# Reading a nanobody interface on a bacterial ERCC4 domain-containing protein

The target, a bacterial ERCC4 domain-containing protein: MMNEPVDMVTLVRDLPSRPRGRACIVLTHEYGGQKEWAAELGRQTRSEHIDLLELFTQEKTLGDKVVQFLVPKLFDFLESRSQAPVLIVSGMEFLKATWTGQSNAVKQFASRIQTWNKNPCLLFVLQYDKILATYDFGKRHQYTYIVDQRETLAP

The starting nanobody: QWQLVESGGGLVQAGGSLRLSCTASGFTGDWIMSGWYRQTAGNEREWVAFIWSTGTTSYADSVKGRFTISRDNAKNTVYLQMNSLKPEDTAVYYCATLAVYRRNVHDYWGQGTPVTVSS

Backbone model:
């Protein structure tokens, strides 16, 4: 049985109309090309795009503070950084790596996605993570919280 | 596939110094950042220091001014110079490297090297 492919342009444009579930994850199966894919989706939806690795390597004050960016601080930062209806975020794999040794950090990230009800709406694009892929977002909810890039219509 | 090998741990008196080394043998990928974590019994690992491939360094507040991280790219080796050591620095120290390999980002960990600082 085939699942219907996800139209990412439609999903991104719908995010601001949601009262809850205002964040979503796209899992990619390669890191290469991820930033460019996210940028193109941003162009097609008129959303803002940032790549966190690029940002942290270009802004010394952020690079100096990388270990302070646990899950709560990451979301506070993203909330304060953009006036756009949707912020598309790529390049967070380095940040996830710094969470090693923090119990349940990836699950805390998924929980923040599930409960995000603030502005900007958030779309995270990151390479496959088994904890995220198997996280129970509550399959009975009407909102899409996680998408496999292979199951999407191209932007 | 490469491995990280740590060395330089041991027993030292408070106020002393140690230099930890971490070598990536067989490494051919593009590294993003390398660093050191430490762990005491019954606690989660805590970050100590890391260095970006750009050369920028970052430190936990508890070690600033006492520890220095550096990397020798030709030797694929990351160093942690630990000065003015305190008993609370006692831990197993692990090195880690984040790198792109076969088009994906992976983190690699060493086996750990114990450091004991006696009063």
């Amino acid at each position: 049985m085939m699942n219907e492919p996800v139209d990412m342009v439609t999903l991104v444009r719908d995010l601001p109309s949601r009262p809850r579930g205002r964040a979503c994850i796209v899992l990619t199966h390669e890191y290469g090309g991820q930033k460019e894919w996210a940028a193109e989706l941003g162009r097609q939806t008129r959303s803002e795009h940032i790549d966190l690795l690029e940002l942290f390597t270009q802004e010394k004050t952020l690079g100096d503070k990388v270990v302070q960016f646990l899950v709560p601080k990451l979301f506070d930062f993203l909330e304060s950084r953009s006036q756009a209806p949707v912020l598309i975020v790529s390049g967070m794999e380095f940040l996830k790596a710094t969470w090693t040794g923090q119990s349940n950090a990836v699950k805390q990230f998924a929980s923040r996605i599930q409960t995000w009800n603030k502005n900007p709406c958030l779309l995270f694009v990151l390479q496959y993570d088994k904890i995220l892929a198997t996280y129970d977002f509550g399959k009975r909810h009407q909102y899409t919280y996680i998408v496999d890039q292979r199951e999407t219509l191209a932007p | 596939q490469w491995q990280l090998v740590e060395s330089g741990g041991g027993l030292v008196q408070a106020g002393g110094s140690l230099r930890l080394s971490c070598t990536a043998s067989g490494f051919t990928g593009d590294w993003i950042m390398s660093g050191w974590y430490r762990q005491t019994a019954g606690n989660e690992r805590e970050w100590v220091a890391f260095i970006w491939s750009t050369g920028t360094t970052s430190y936990a507040d508890s070690v600033k001014g006492r520890f220095t991280i550096s990397r020798d790219n030709a030797k694929n080796t990351v160093y942690l110079q630990m000065n003015s050591l305190k008993p609370e620095d006692t831990a197993v120290y692990y090195c880690a490297t984040l790198a792109v390999y076969r088009r994906n980002v992976h983190d690699y960990w060493g086996q750990g090297t114990p450091v004991t600082v006696s009063s």

The nanobody's CDR1 and CDR2 loops face a largely hydrophobic, helical surface that includes target L53, V66, V67 and F94. CDR3 reaches from target F94 and A97 across to E30, Y31 and Q127. Numbering is sequential along each chain, with no antibody scheme.

All structures and outcomes here are computed, so real binding may differ. Each variant is made from the best design so far, the incumbent, and compared with it.

## CDR2 and the surface around target F94

Q: Do you expect W52F with S58N to strengthen, weaken or preserve binding?

A: Strengthen, by this estimate, and the variant becomes the incumbent. The smaller F52 loses target F56 but keeps L53, T57, V66 and F94. N58 retains serine's hydrogen bond to the target G63 backbone and also reaches V66. Either replacement could be responsible.

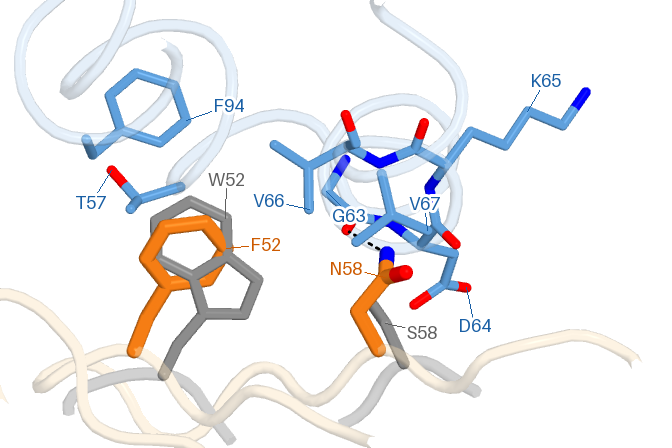
W52F and S58N near target T57, G63, V66 and F94, with old side chains gray, new ones orange and target residues blue. The close-ups each come from a single predicted structure, whose polar contacts are dashed; the text counts only contacts that most of the models share.

Q: What's the verdict on T56N with V100F?

A: Neutral: predicted binding is unchanged, and the incumbent stays. N56 adds a hydrogen bond to target D64, while F100 lies against target Y31 as valine does. A new hydrogen bond may only repay the cost of displacing water.

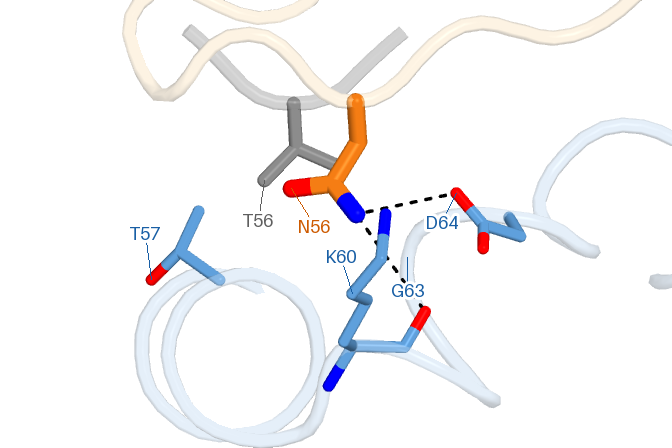
T56N beside target G63 and D64.

Q: What is the net effect of giving the incumbent L98F?

A: A large predicted loss. L98 nestles against target F94 and A97, whereas the variant cannot be placed reliably. The space may suit a branched aliphatic side chain better than a rigid ring.

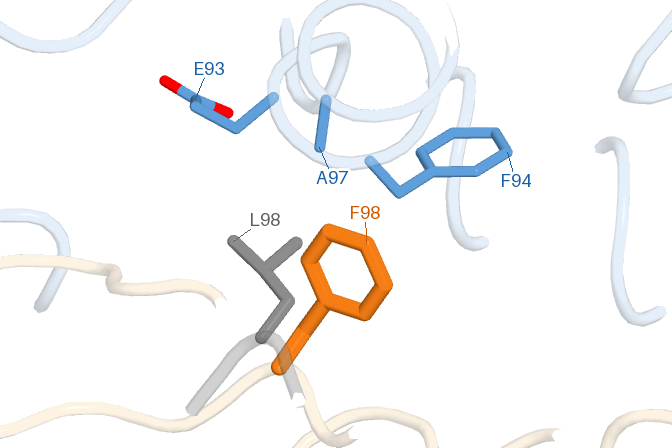
L98F beside target E93, F94 and A97.

Q: What is your best estimate for F52Y, N58K and D107N together?

A: Much weaker binding, as modelled, with no dependable complex. The replacements add a hydroxyl among hydrophobic target residues, exchange the asparagine bonded to target G63, and remove a charge near target A97. Their effects cannot be separated here.

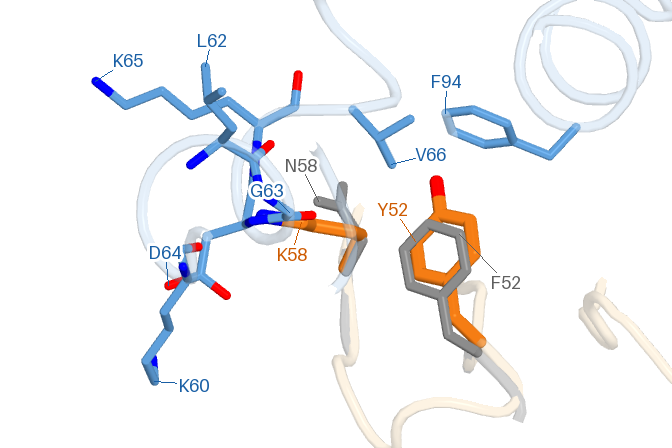
N58K and F52Y, laid onto the incumbent's pose, near target G63, D64, V66 and F94.

Q: And the verdict on T57S, L98Y and V105I?

A: Strongly unfavourable in the prediction, which settles on no clear binding arrangement. In the incumbent, binder T57 only grazes target D64, while V105 touches target Y31. Another ring at position 98 is a plausible culprit, given L98F.

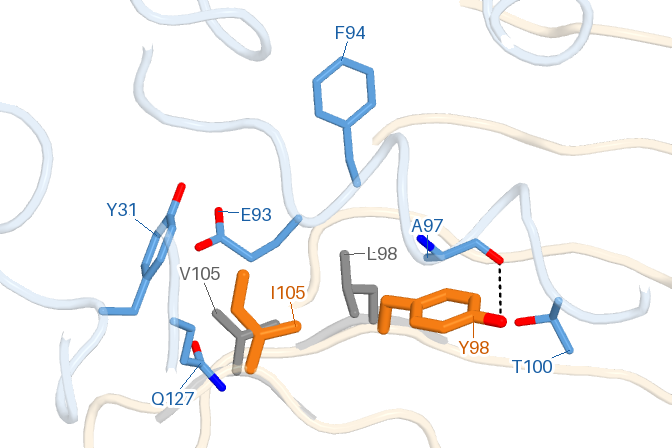
V105I and L98Y among target Y31, F94, A97 and Q127.

## CDR2 along target T57 to V67

Q: Does T56V strengthen, weaken or preserve binding?

A: It preserves binding, by this estimate, and is not carried forward. Valine resembles threonine in shape and still meets target G63, suggesting that the hydroxyl contributes little.

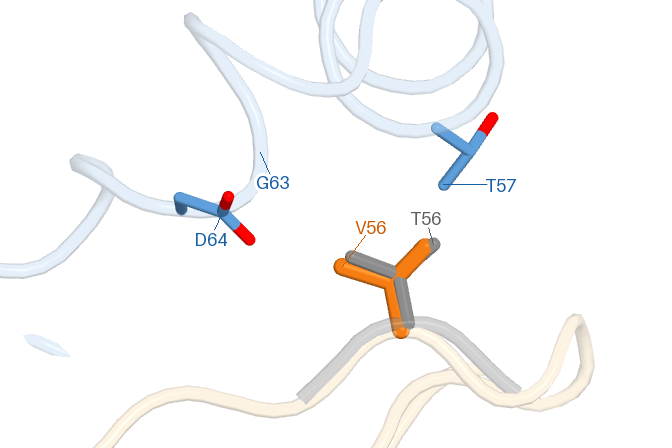
T56V near target T57, G63 and D64.

Q: How would you judge F50Q with T54S?

A: Unfavourable, with far weaker predicted binding. F50 rests against target V67 and T98, and T54 against target T57, but the variant's placement is uncertain. Exchanging an aromatic ring for a polar amide could sacrifice hydrophobic contact.

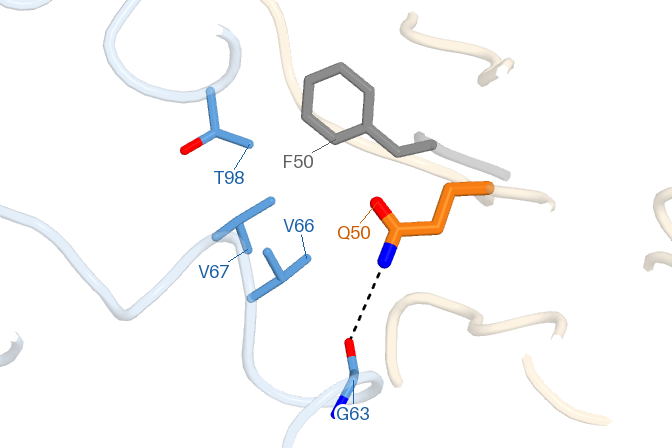
F50Q near target V66, V67 and T98.

Q: What is the net effect of T54S alone?

A: No net effect is predicted, so the incumbent stands. Serine still touches target T57 without threonine's methyl group. This points to F50Q as the damaging half of the previous pair.

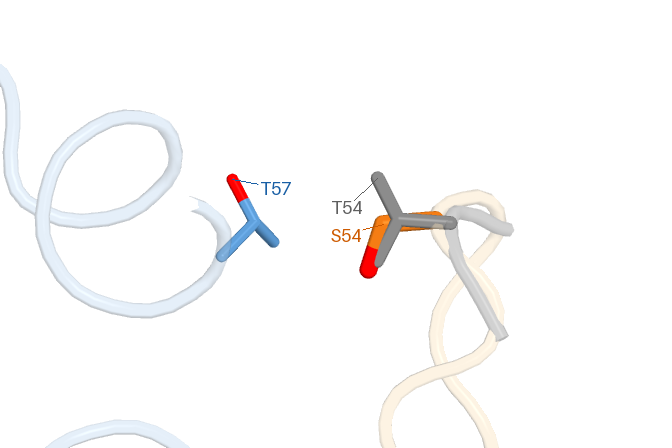
T54S beside target T57.

## CDR3 and CDR2 between target Y31 and D64

Q: Which way do you expect N58D with V105S to move binding?

A: Sharply down, by this estimate, leaving no trustworthy pose. D58 would put a negative charge beside target D64, and S105 would offer target Y31 less nonpolar surface. Either could explain the loss.

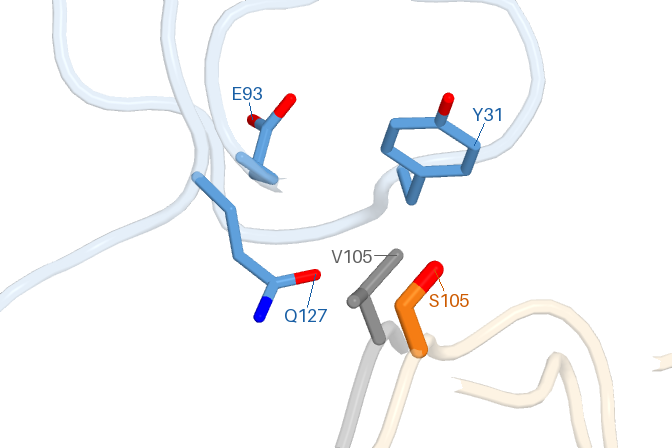
V105S, laid onto the incumbent's pose, near target Y31, E93 and Q127.

Q: What's the verdict on D107N alone?

A: Favourable: predicted binding improves, and this is the new incumbent. Aspartate only skims target A97 and T100, whereas asparagine settles against A97, and binder N104 gains contact with target Q127. A neutral amide is probably easier to bury beside alanine. The earlier loss with F52Y, N58K and D107N therefore likely arises in CDR2.

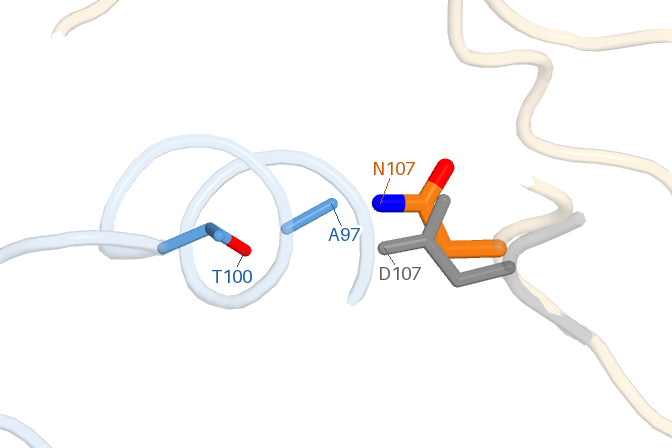
D107N beside target A97 and T100.

Q: What does H106Y do on balance?

A: Computed binding is about the same, and the incumbent remains. Neither side chain holds a consistent contact with the target. Binder R103 gains hydrogen bonds to target G32, without evident benefit.

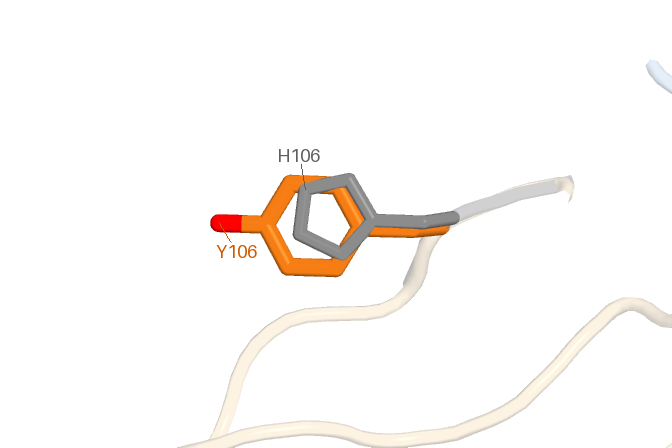
H106Y, with no target residue close enough to draw.

Q: What do you estimate for T54Y, L98R and V100M?

A: Binding is predicted to weaken greatly, and no reliable complex emerges. The original residues meet target T57, F94 and Y31 respectively, and every replacement is larger. Arginine's charge beside F94 is suspect, although this variant does not isolate it.

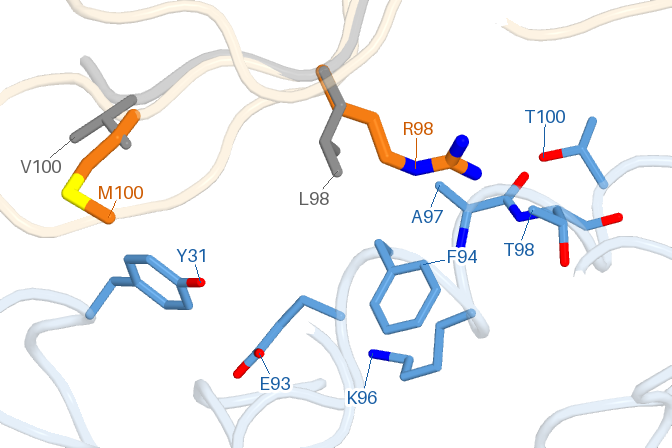
L98R and V100M, laid onto the incumbent's pose, near target Y31, F94 and A97.

## Target V66, L53 and the H29 to Y31 loop

Q: Would N58W strengthen, weaken or preserve binding?

A: Strengthen, by this estimate, and the variant becomes the incumbent. In the preceding design, N58 hydrogen-bonds to the backbone of target G63 and D64. Tryptophan keeps the D64 bond and spreads across target V66 and V67, although binder F50 loses touch with V67. Covering these valines plausibly outweighs the lost G63 bond.

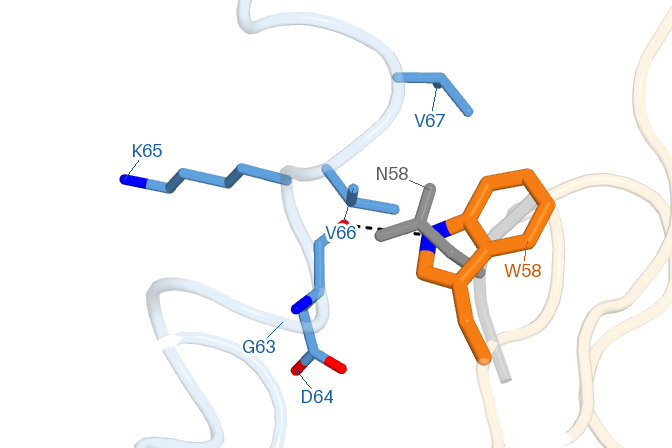
N58W beside target G63, D64, V66 and V67.

Q: What's the verdict on I32A?

A: Unfavourable: predicted binding is far weaker, with no convincing placement. I32, in CDR1, spans target Y31 and L53, and alanine is probably too short to bridge them.

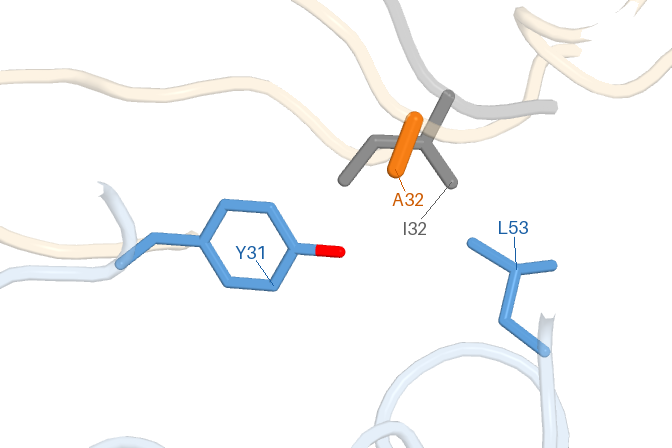
I32A beside target Y31 and L53.

Q: What is the net effect of R103Y, N104Y and N107M?

A: A predicted net gain, and all three are carried forward. Y103 gives up arginine's salt bridge with target E30 but still touches it and keeps the backbone hydrogen bond to target Y31. Y104 stays against target Q127 and adds contact and a hydrogen bond with H29. M107 presses against target A97, which N107 only brushes in the incumbent's model. Better surface coverage may offset the lost salt bridge, but no single replacement can take the credit.

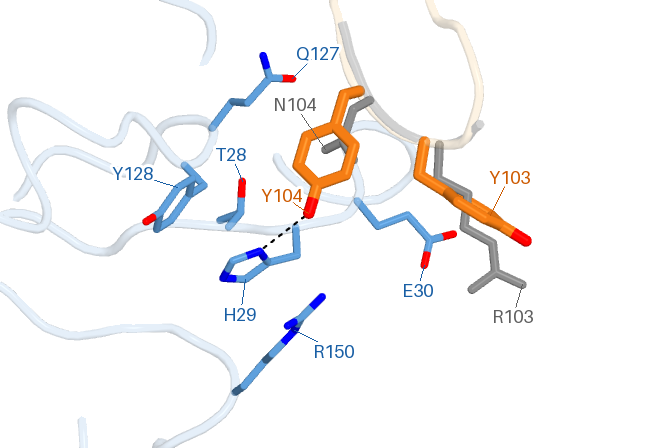
R103Y and N104Y near target H29, E30 and Q127.

## The whole interface

This last variant is the best overall, with far stronger predicted binding than the starting nanobody. It differs from the start by W52F, S58W, R103Y, N104Y and D107M.

Its sequence: QWQLVESGGGLVQAGGSLRLSCTASGFTGDWIMSGWYRQTAGNEREWVAFIFSTGTTWYADSVKGRFTISRDNAKNTVYLQMNSLKPEDTAVYYCATLAVYRYYVHMYWGQGTPVTVSS

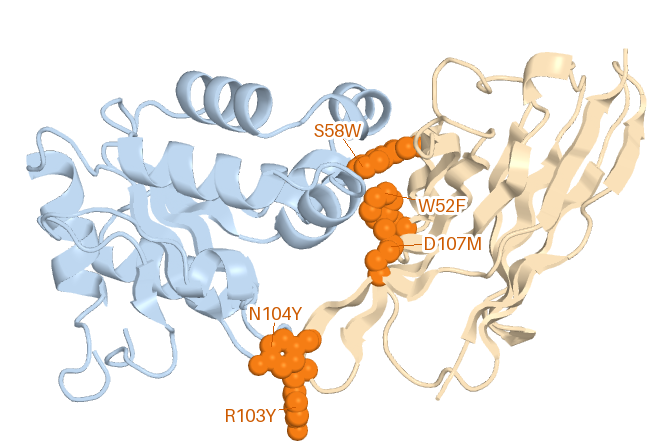
The final complex, with the target pale blue, the binder pale orange and side chains that differ from the start as orange spheres.

The predictions favor hydrophobic side chains sized to their places. Binder I32 spans target Y31 and L53, while L98 and M33 meet target F94. Aromatic W47, F50, F52 and W58 cover the helical surface, with W58 reaching target F56, T57, G63, V66 and F94 in the final model.

In CDR3, they favor an uncharged residue at 107 and, as a group, Y103, Y104 and M107. Binder V100 and V105 supply nonpolar contact with target Y31, and the backbone at 103 and 105 hydrogen-bonds to target Y31 and Q127. Modest replacements at binder 54, 56 and 106 change little.

The predictions argue against shrinking I32 or enlarging L98 and, less directly, against making F50 polar. Charge at 58, tyrosine at 52 and serine at 105 also warrant caution, although each is tested only alongside other replacements.